Redesigning a minibinder against TusD

The target is TusD, a subunit of a sulfurtransferase complex, from a Gammaproteobacteria bacterium. The binding site combines a largely hydrophobic helix and neighboring strands with more polar loops and a second helix carrying positive charges.

Target sequence: MTTFVCINNLSDFSNDLESPKIFVKERLSGEKISGLFFYSNAVNEFLNEARLTEWLEYSLSEEIPVYACRNSLIKRNISEKINPLINVVGLGQLIEGVLNNNKTIVIGSL

The binder is a 91-residue miniprotein with four helices.

Starting sequence: MKKKSAKKFVDAIANALIKEVEKRLGDDDLSLKKREEIYAIFKEMFDAYQNGKPIGKGFDKFDKLLASNGIDDDRFINKVVKILKKILDKF

Modelled complex:
Amino acid sequence: MTTFVCINNLSDFSNDLESPKIFVKERLSGEKISGLFFYSNAVNEFLNEARLTEWLEYSLSEEIPVYACRNSLIKRNISEKINPLINVVGLGQLIEGVLNNNKTIVIGSL
Amino acid sequence: MKKKSAKKFVDAIANALIKEVEKRLGDDDLSLKKREEIYAIFKEMFDAYQNGKPIGKGFDKFDKLLASNGIDDDRFINKVVKILKKILDKF
Repeated sequence: MTTFVCINNLSDFSNDLESPKIFVKERLSGEKISGLFFYSNAVNEFLNEARLTEWLEYSLSEEIPVYACRNSLIKRNISEKINPLINVVGLGQLIEGVLNNNKTIVIGSL
Repeated sequence: MKKKSAKKFVDAIANALIKEVEKRLGDDDLSLKKREEIYAIFKEMFDAYQNGKPIGKGFDKFDKLLASNGIDDDRFINKVVKILKKILDKF
């Protein structure tokens, strides 16, 4: 049983948000996560170098890919060349992520 | 997922996404041509998926085609997530 996670907003967690490891433990406890797909305002996490580093360390240590929505980056004038370890992807990866997993969890608001 | 149920599931997703694109395009001749271009890429993507091919890379042209038609804002992407999740939760 695997879970794809789509993240569109983390502002409600900003001042109390600990490391990504703690965030996942508190919000996604018990899930076998296949990937984290950041879109909309959530891509702003990658503008903060410290936050970017924390997500990359989490990704590497847990072996969970971190995806960034290409069009969300473009709309915010954020470079697609943020970091080679961030997977800049589009709608195909979103569709594949949902189709290949038993569950999809959304962090933020629909 | 069995081939039969995967096809039905993928068809439901494709049809729902096509309808969402149609809402954002008009019915004039130019919009109909744009719809045909978008439909062709949707078909290519879902055909690739049903044939066991990864679709997470190699469809940058789709993102660009949607963006060039104004179909790239946060509301559209969020609607796509909502549609996919709703259909997935039914199965």

Every structure and binding outcome here is a computational prediction, not a measurement. Each round mutates the parent sequence, the best binder so far, and is judged against it. Residues belong to the binder unless marked as the target's.

Round 1. One would expect the G56S and D60K variant to bind more weakly than the starting sequence. In helix 3, D60 forms a salt bridge with target R70. Lysine loses it, and the bridge from D63 goes too, plausibly because like charges now meet. Position 56 only grazes the target either way. Neither mutation is kept.

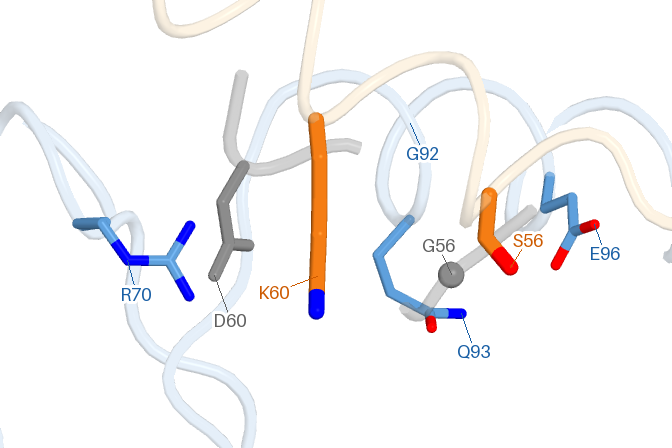
G56S and D60K near target R70, G92 and E96, with old side chains gray, new ones orange and target residues blue. Each close-up shows one of several predicted models, with close polar atoms joined by dashes; the text counts only contacts that most of the models share.

Round 2. Predicted binding after F62L, D63A, D72S and I77F is much weaker, so the parent stays. Alanine gives up D63's salt bridge to target R70 and its hydrogen bond to the backbone of target L91. In helix 4, F77 reaches beyond target Y39 to C69, N71 and L91, but a ring this large may crowd that surface.

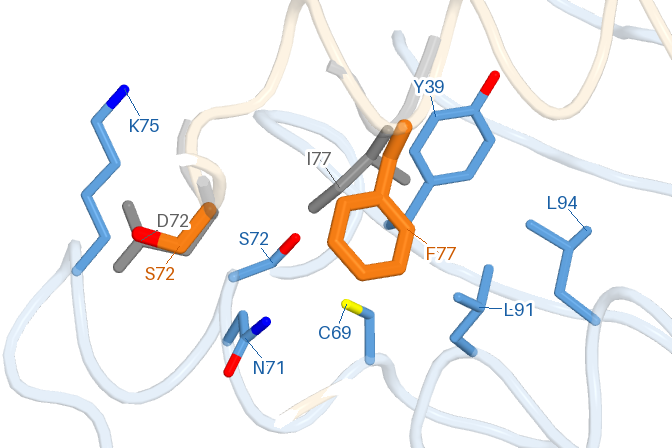
I77F and D72S beside target Y39, C69, N71 and L91.

Round 3. The computed binding call for V10L and V81L is a gain, and both enter the parent sequence. Position 81, in helix 4, sits against target C6, Y39 and L94. Leucine keeps those partners and trades target L110 for V106, suggesting a better fit in this hydrophobic pocket. Position 10, in helix 1, has no lasting contact before or after, though it could help indirectly.

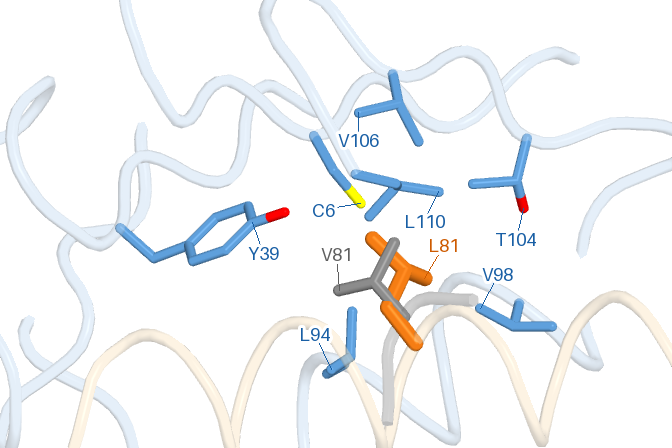
V81L among target C6, Y39, L94, V106 and L110.

Round 4. With F9L, F59Y, D73N and L81Q in place, the modelled binder appears to fall far behind the parent. Q81 loses target C6, Y39 and V106, probably because a polar amide suits the pocket poorly. Y59 also leaves the target helix where F59 rested, and the binder shifts. All four are dropped.

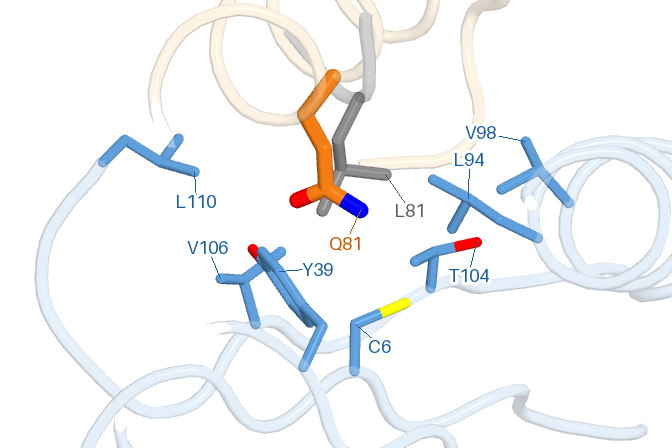
L81Q with target C6, Y39, L94 and L110.

Round 5. Following P54G, I55T, V80A and L84M, the complex is predicted to be much less stable, and the parent stands. Loop residue I55 covers target I95 and L99 while its backbone hydrogen-bonds to target E96. Threonine exchanges all this for contact with target G92, a likely cost. A80 falls out of reach, whereas M84 keeps the same partners as leucine.

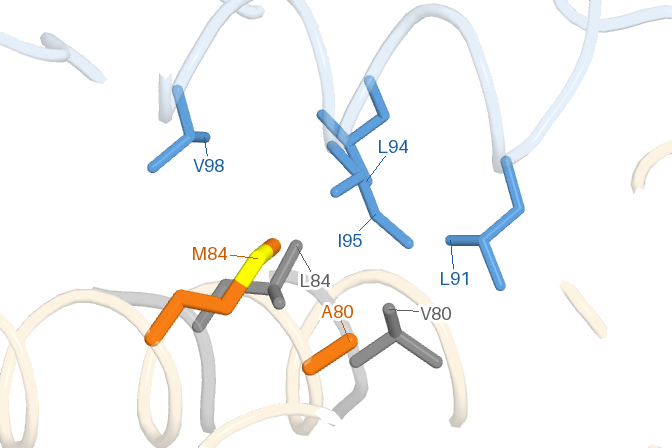
L84M and V80A opposite target L91, L94, I95 and V98.

Round 6. Together, D60E, F76L, K85R and L88A seem to diminish predicted affinity sharply. In this parent, D60 hydrogen-bonds to the backbone of target L91 and G92, and the longer glutamate loses both bonds despite having the same charge. R85 drops a bond to target T104, and A88 no longer reaches target V98. Any of these could matter, and the set is discarded.

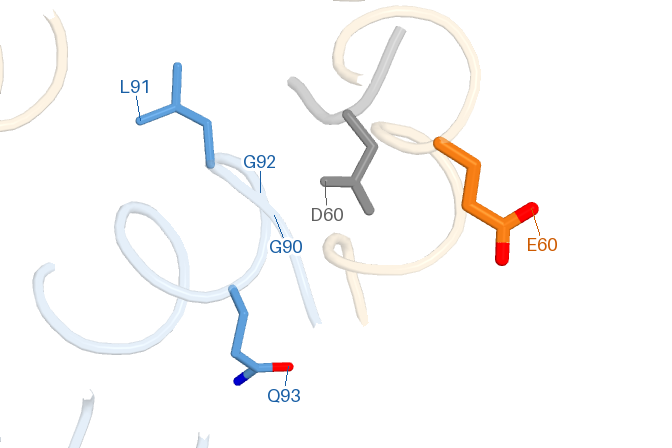
D60E near target G90, L91, G92 and Q93.

Round 7. One would expect the G56S, D73Q, I77G and K90N variant to bind more tightly than the parent. In helix 4, D73 only skims target K75, whereas Q73 lies against target N71 and L91 and bonds to N71 through its backbone. G77 surrenders most of isoleucine's packing, perhaps making room for the accompanying shift, which brings M1 and L10 onto target L99. S56 and N90 have no stable contacts. All four carry forward.

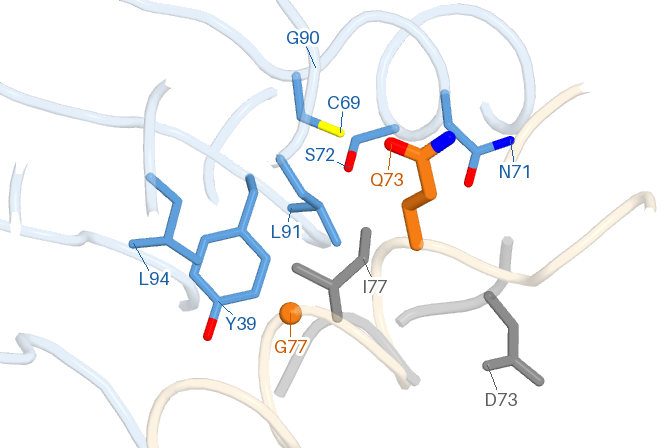
I77G and D73Q with target Y39, N71 and L91.

Round 8. Predicted binding after Q73D and G77T is much weaker, and neither is kept. Aspartate loses the contacts with target N71 and L91, while threonine restores packing on target Y39 and L91. M1 also leaves target L99. This partial reversal of round 7 suggests that a longer residue at 73, no side chain at 77, or both are useful.

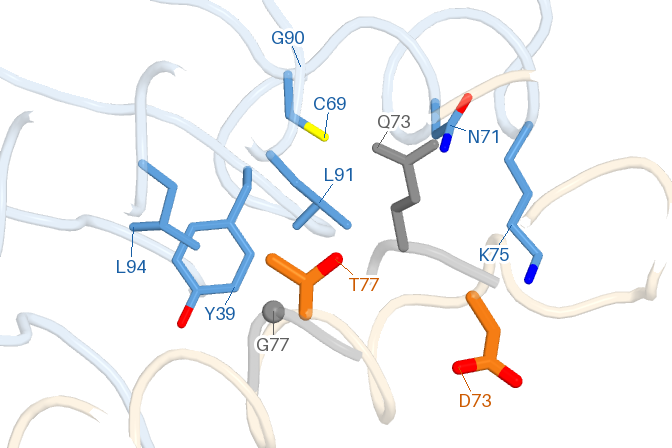
Q73D and G77T near target Y39, N71, K75 and L91.

Round 9. The computed call for L10M, Y49E, D63L and V80I is a large loss, leaving the parent unchanged. D63 hydrogen-bonds to the backbone of target L91 and G92, at the start of a helix, which a leucine side chain cannot do. Positions 10 and 49 both leave target L99. The binder docks differently, with E49 now at target L91, so individual effects are hard to read.

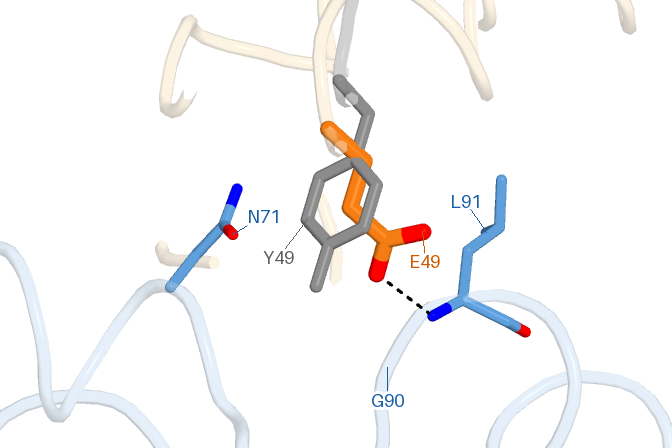
Y49E near target N71, G90 and L91, with the old binder overlaid on the new pose.

Round 10. With V80H and K82V in place, the binder is predicted to underperform the parent badly. H80 loses valine's contact with target L94, perhaps because a polar ring fits poorly there. V82 loses both the packing and the hydrogen bond that lysine makes with target L110. Both mutations are set aside.

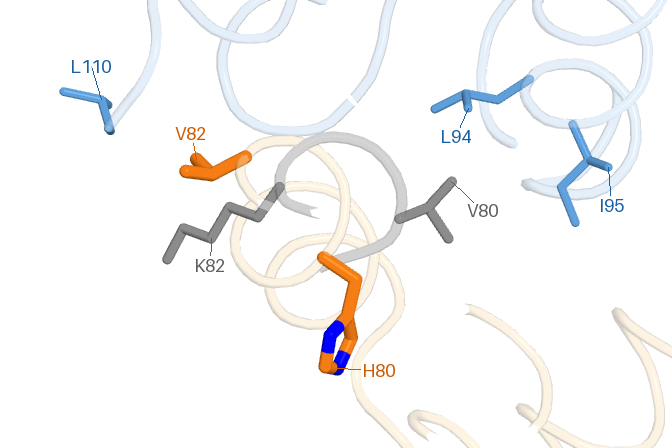
K82V and V80H with target L94, I95 and L110.

Round 11. Following L10Q, N78R, V80T and L81E, the modelled complex is far less stable, and the parent stays. No reliable binding arrangement emerges, so the new contacts are unknown. Three hydrophobic contact residues become polar or charged, and burying glutamate in the L81 pocket would probably be costly. Arginine also replaces N78, which hydrogen-bonds to target Y39.

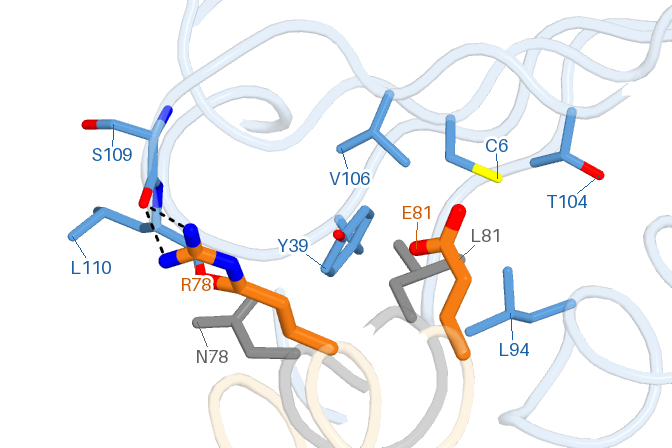
L81E and N78R with target C6, Y39, L94 and L110.

Round 12. The combination of L10V, F42L, Y49W and D74E seems to reduce computed affinity greatly and is dropped. The contacts do not readily explain this. V10 and W49 still meet target L99, and E74 keeps the salt bridges to target K75 and R76 while adding hydrogen bonds. Lost packing elsewhere, including V80 against target L94, may contribute.

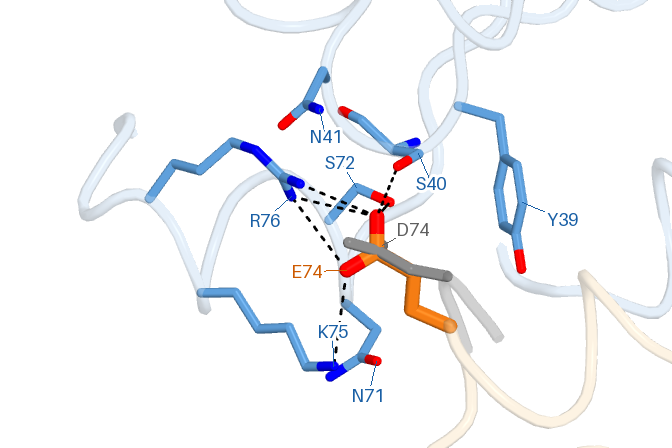
D74E among target Y39, S40, S72, K75 and R76.

Round 13. One would expect the I55L and Q73E variant to bind about as tightly as the parent, which is retained. L55 touches target E96 as isoleucine does. E73 preserves glutamine's contacts with target N71 and L91 and adds C69. Since glutamate is tolerated, aspartate's missing contacts in round 8 may reflect length more than charge.

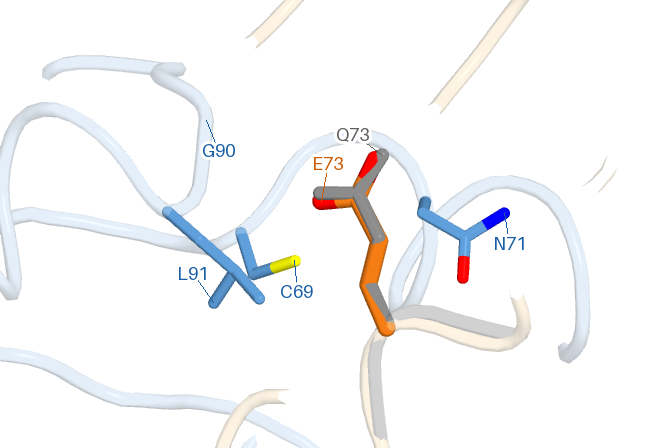
Q73E beside target C69, N71 and L91.

Round 14. Predicted binding after D63Q, Q73Y, F76D and N78R is much weaker, and the binder cannot be placed with confidence. The set alters the hydrogen-bonding side chains at 63 and 78 and puts a charge where F76 rests on target L91. N78R also appears in round 11, making it a suspect, though neither round isolates it. The parent stands.

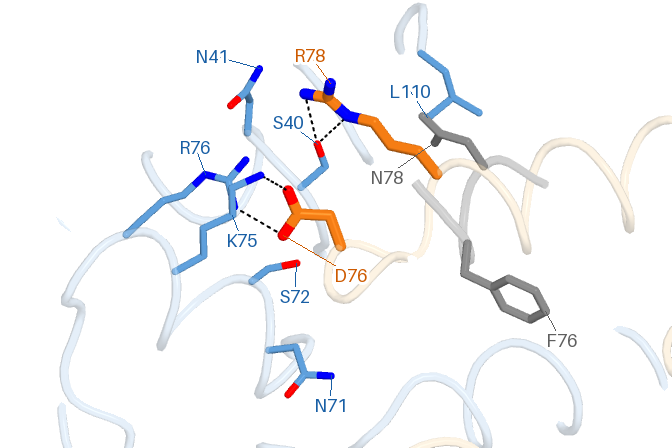
N78R and F76D with target S40, N71, R76 and L110.

Round 15. The computed call for F59G, A67E, V80I and K82L is a gain, and all four join the parent sequence. Where V80 meets only target L94, I80 spans target L91, L94 and I95, a plausible benefit of one more carbon. L82 keeps packing against target L110 without lysine's hydrogen bond. G59 largely withdraws, I55 regains target I95 and L99, and E67 stays off the interface. V80I was also in round 9's losing set, so the accompanying mutations evidently matter.

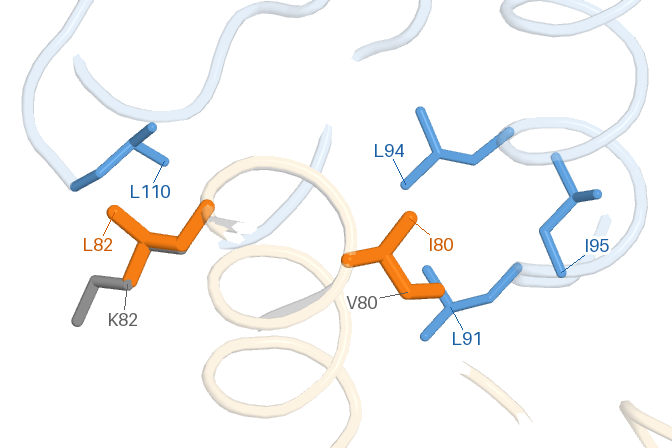
V80I and K82L against target L91, L94, I95 and L110.

Round 16. With M1H, I55L, Q73N and D74E in place, the modelled binder appears to trail the parent by a wide margin. H1 loses methionine's hold on target V98 and L99, and L55 lets go of target I95 and L99, which likely weakens that hydrophobic patch. N73 keeps its partners, while E74 retains a salt bridge to target R76 but not K75. None carries forward.

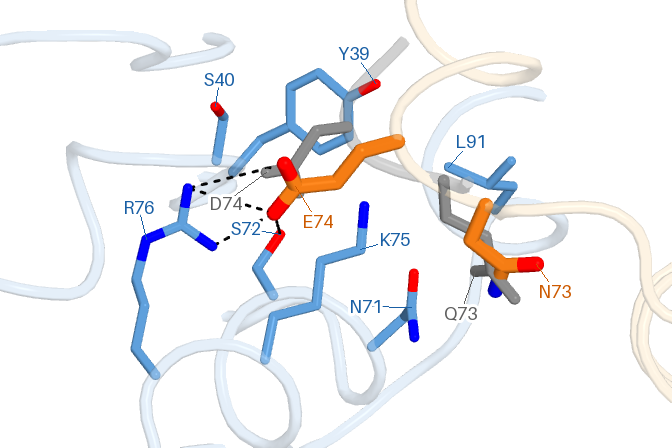
D74E and Q73N near target S40, N71, K75 and R76.

Round 17. Following D72E, N78H, L81A and L82I, the complex is expected to be much less stable, so the parent remains. E72 and H78 preserve their contacts, and I82 moves from target L110 to V106. The likeliest cause is A81, which touches only target L94 and is too small to fill leucine's pocket.

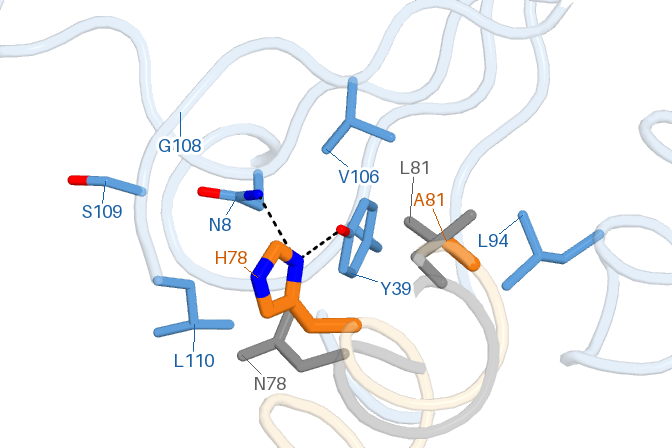
N78H and L81A with target N8, Y39, L94 and V106.

Round 18. I55V and Q73L seem to leave predicted affinity about intact, and the parent is kept. V55 loses target I95 but holds E96 and L99. L73 lies against target C69, N71 and L91 and retains the bond to N71. That bond uses the binder's backbone, which may explain why a polar side chain is dispensable.

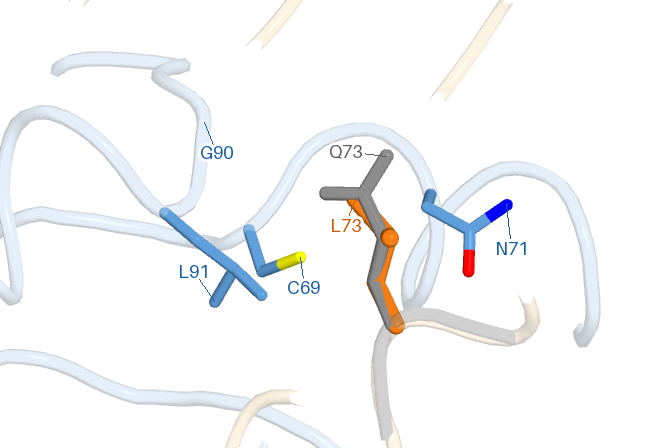
Q73L beside target C69, N71 and L91.

The best design is the one from round 15, predicted to bind far better than the start and with a confidently modelled interface. It carries V10L, G56S, F59G, A67E, D73Q, I77G, V80I, V81L, K82L and K90N.

Final sequence: MKKKSAKKFLDAIANALIKEVEKRLGDDDLSLKKREEIYAIFKEMFDAYQNGKPISKGGDKFDKLLESNGIDQDRFGNKILLILKKILDNF

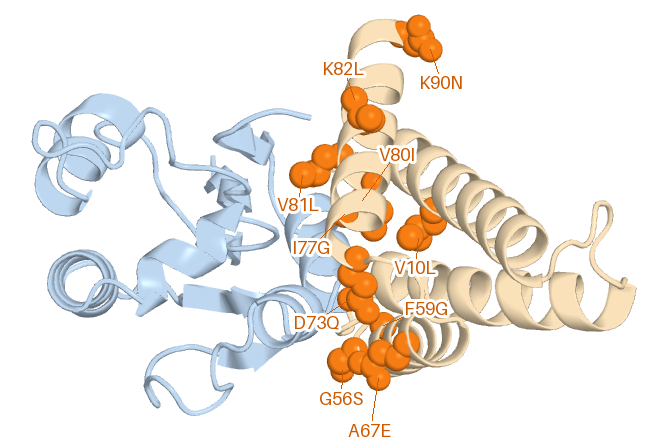
The final complex, with the target pale blue, the binder pale orange and side chains that differ from the start as orange spheres.

The predictions favor a binder that lays a hydrophobic face of helix 4 across TusD. Its center is leucine at 81, filling the pocket of target C6, Y39, L94, V106 and L110, with isoleucine at 80 against target L91, L94 and I95. F62, L66 and F76 surround target L91, while M1, F9, L10, Y49, I55 and L84 cover the patch around target V98 and L99.

Around this core, the favored polar residues are D63 at the backbone of target L91 and G92, D74 paired with target K75 and R76, and N78 bonded to target N8 and Y39. Position 73 accepts glutamine, glutamate or leucine, alongside glycine at 77. The predictions discourage small or polar residues at 80 and 81, replacing the aspartates at 63 and 74, and arginine at 78. Because the mutations come in groups, each of these preferences remains an inference.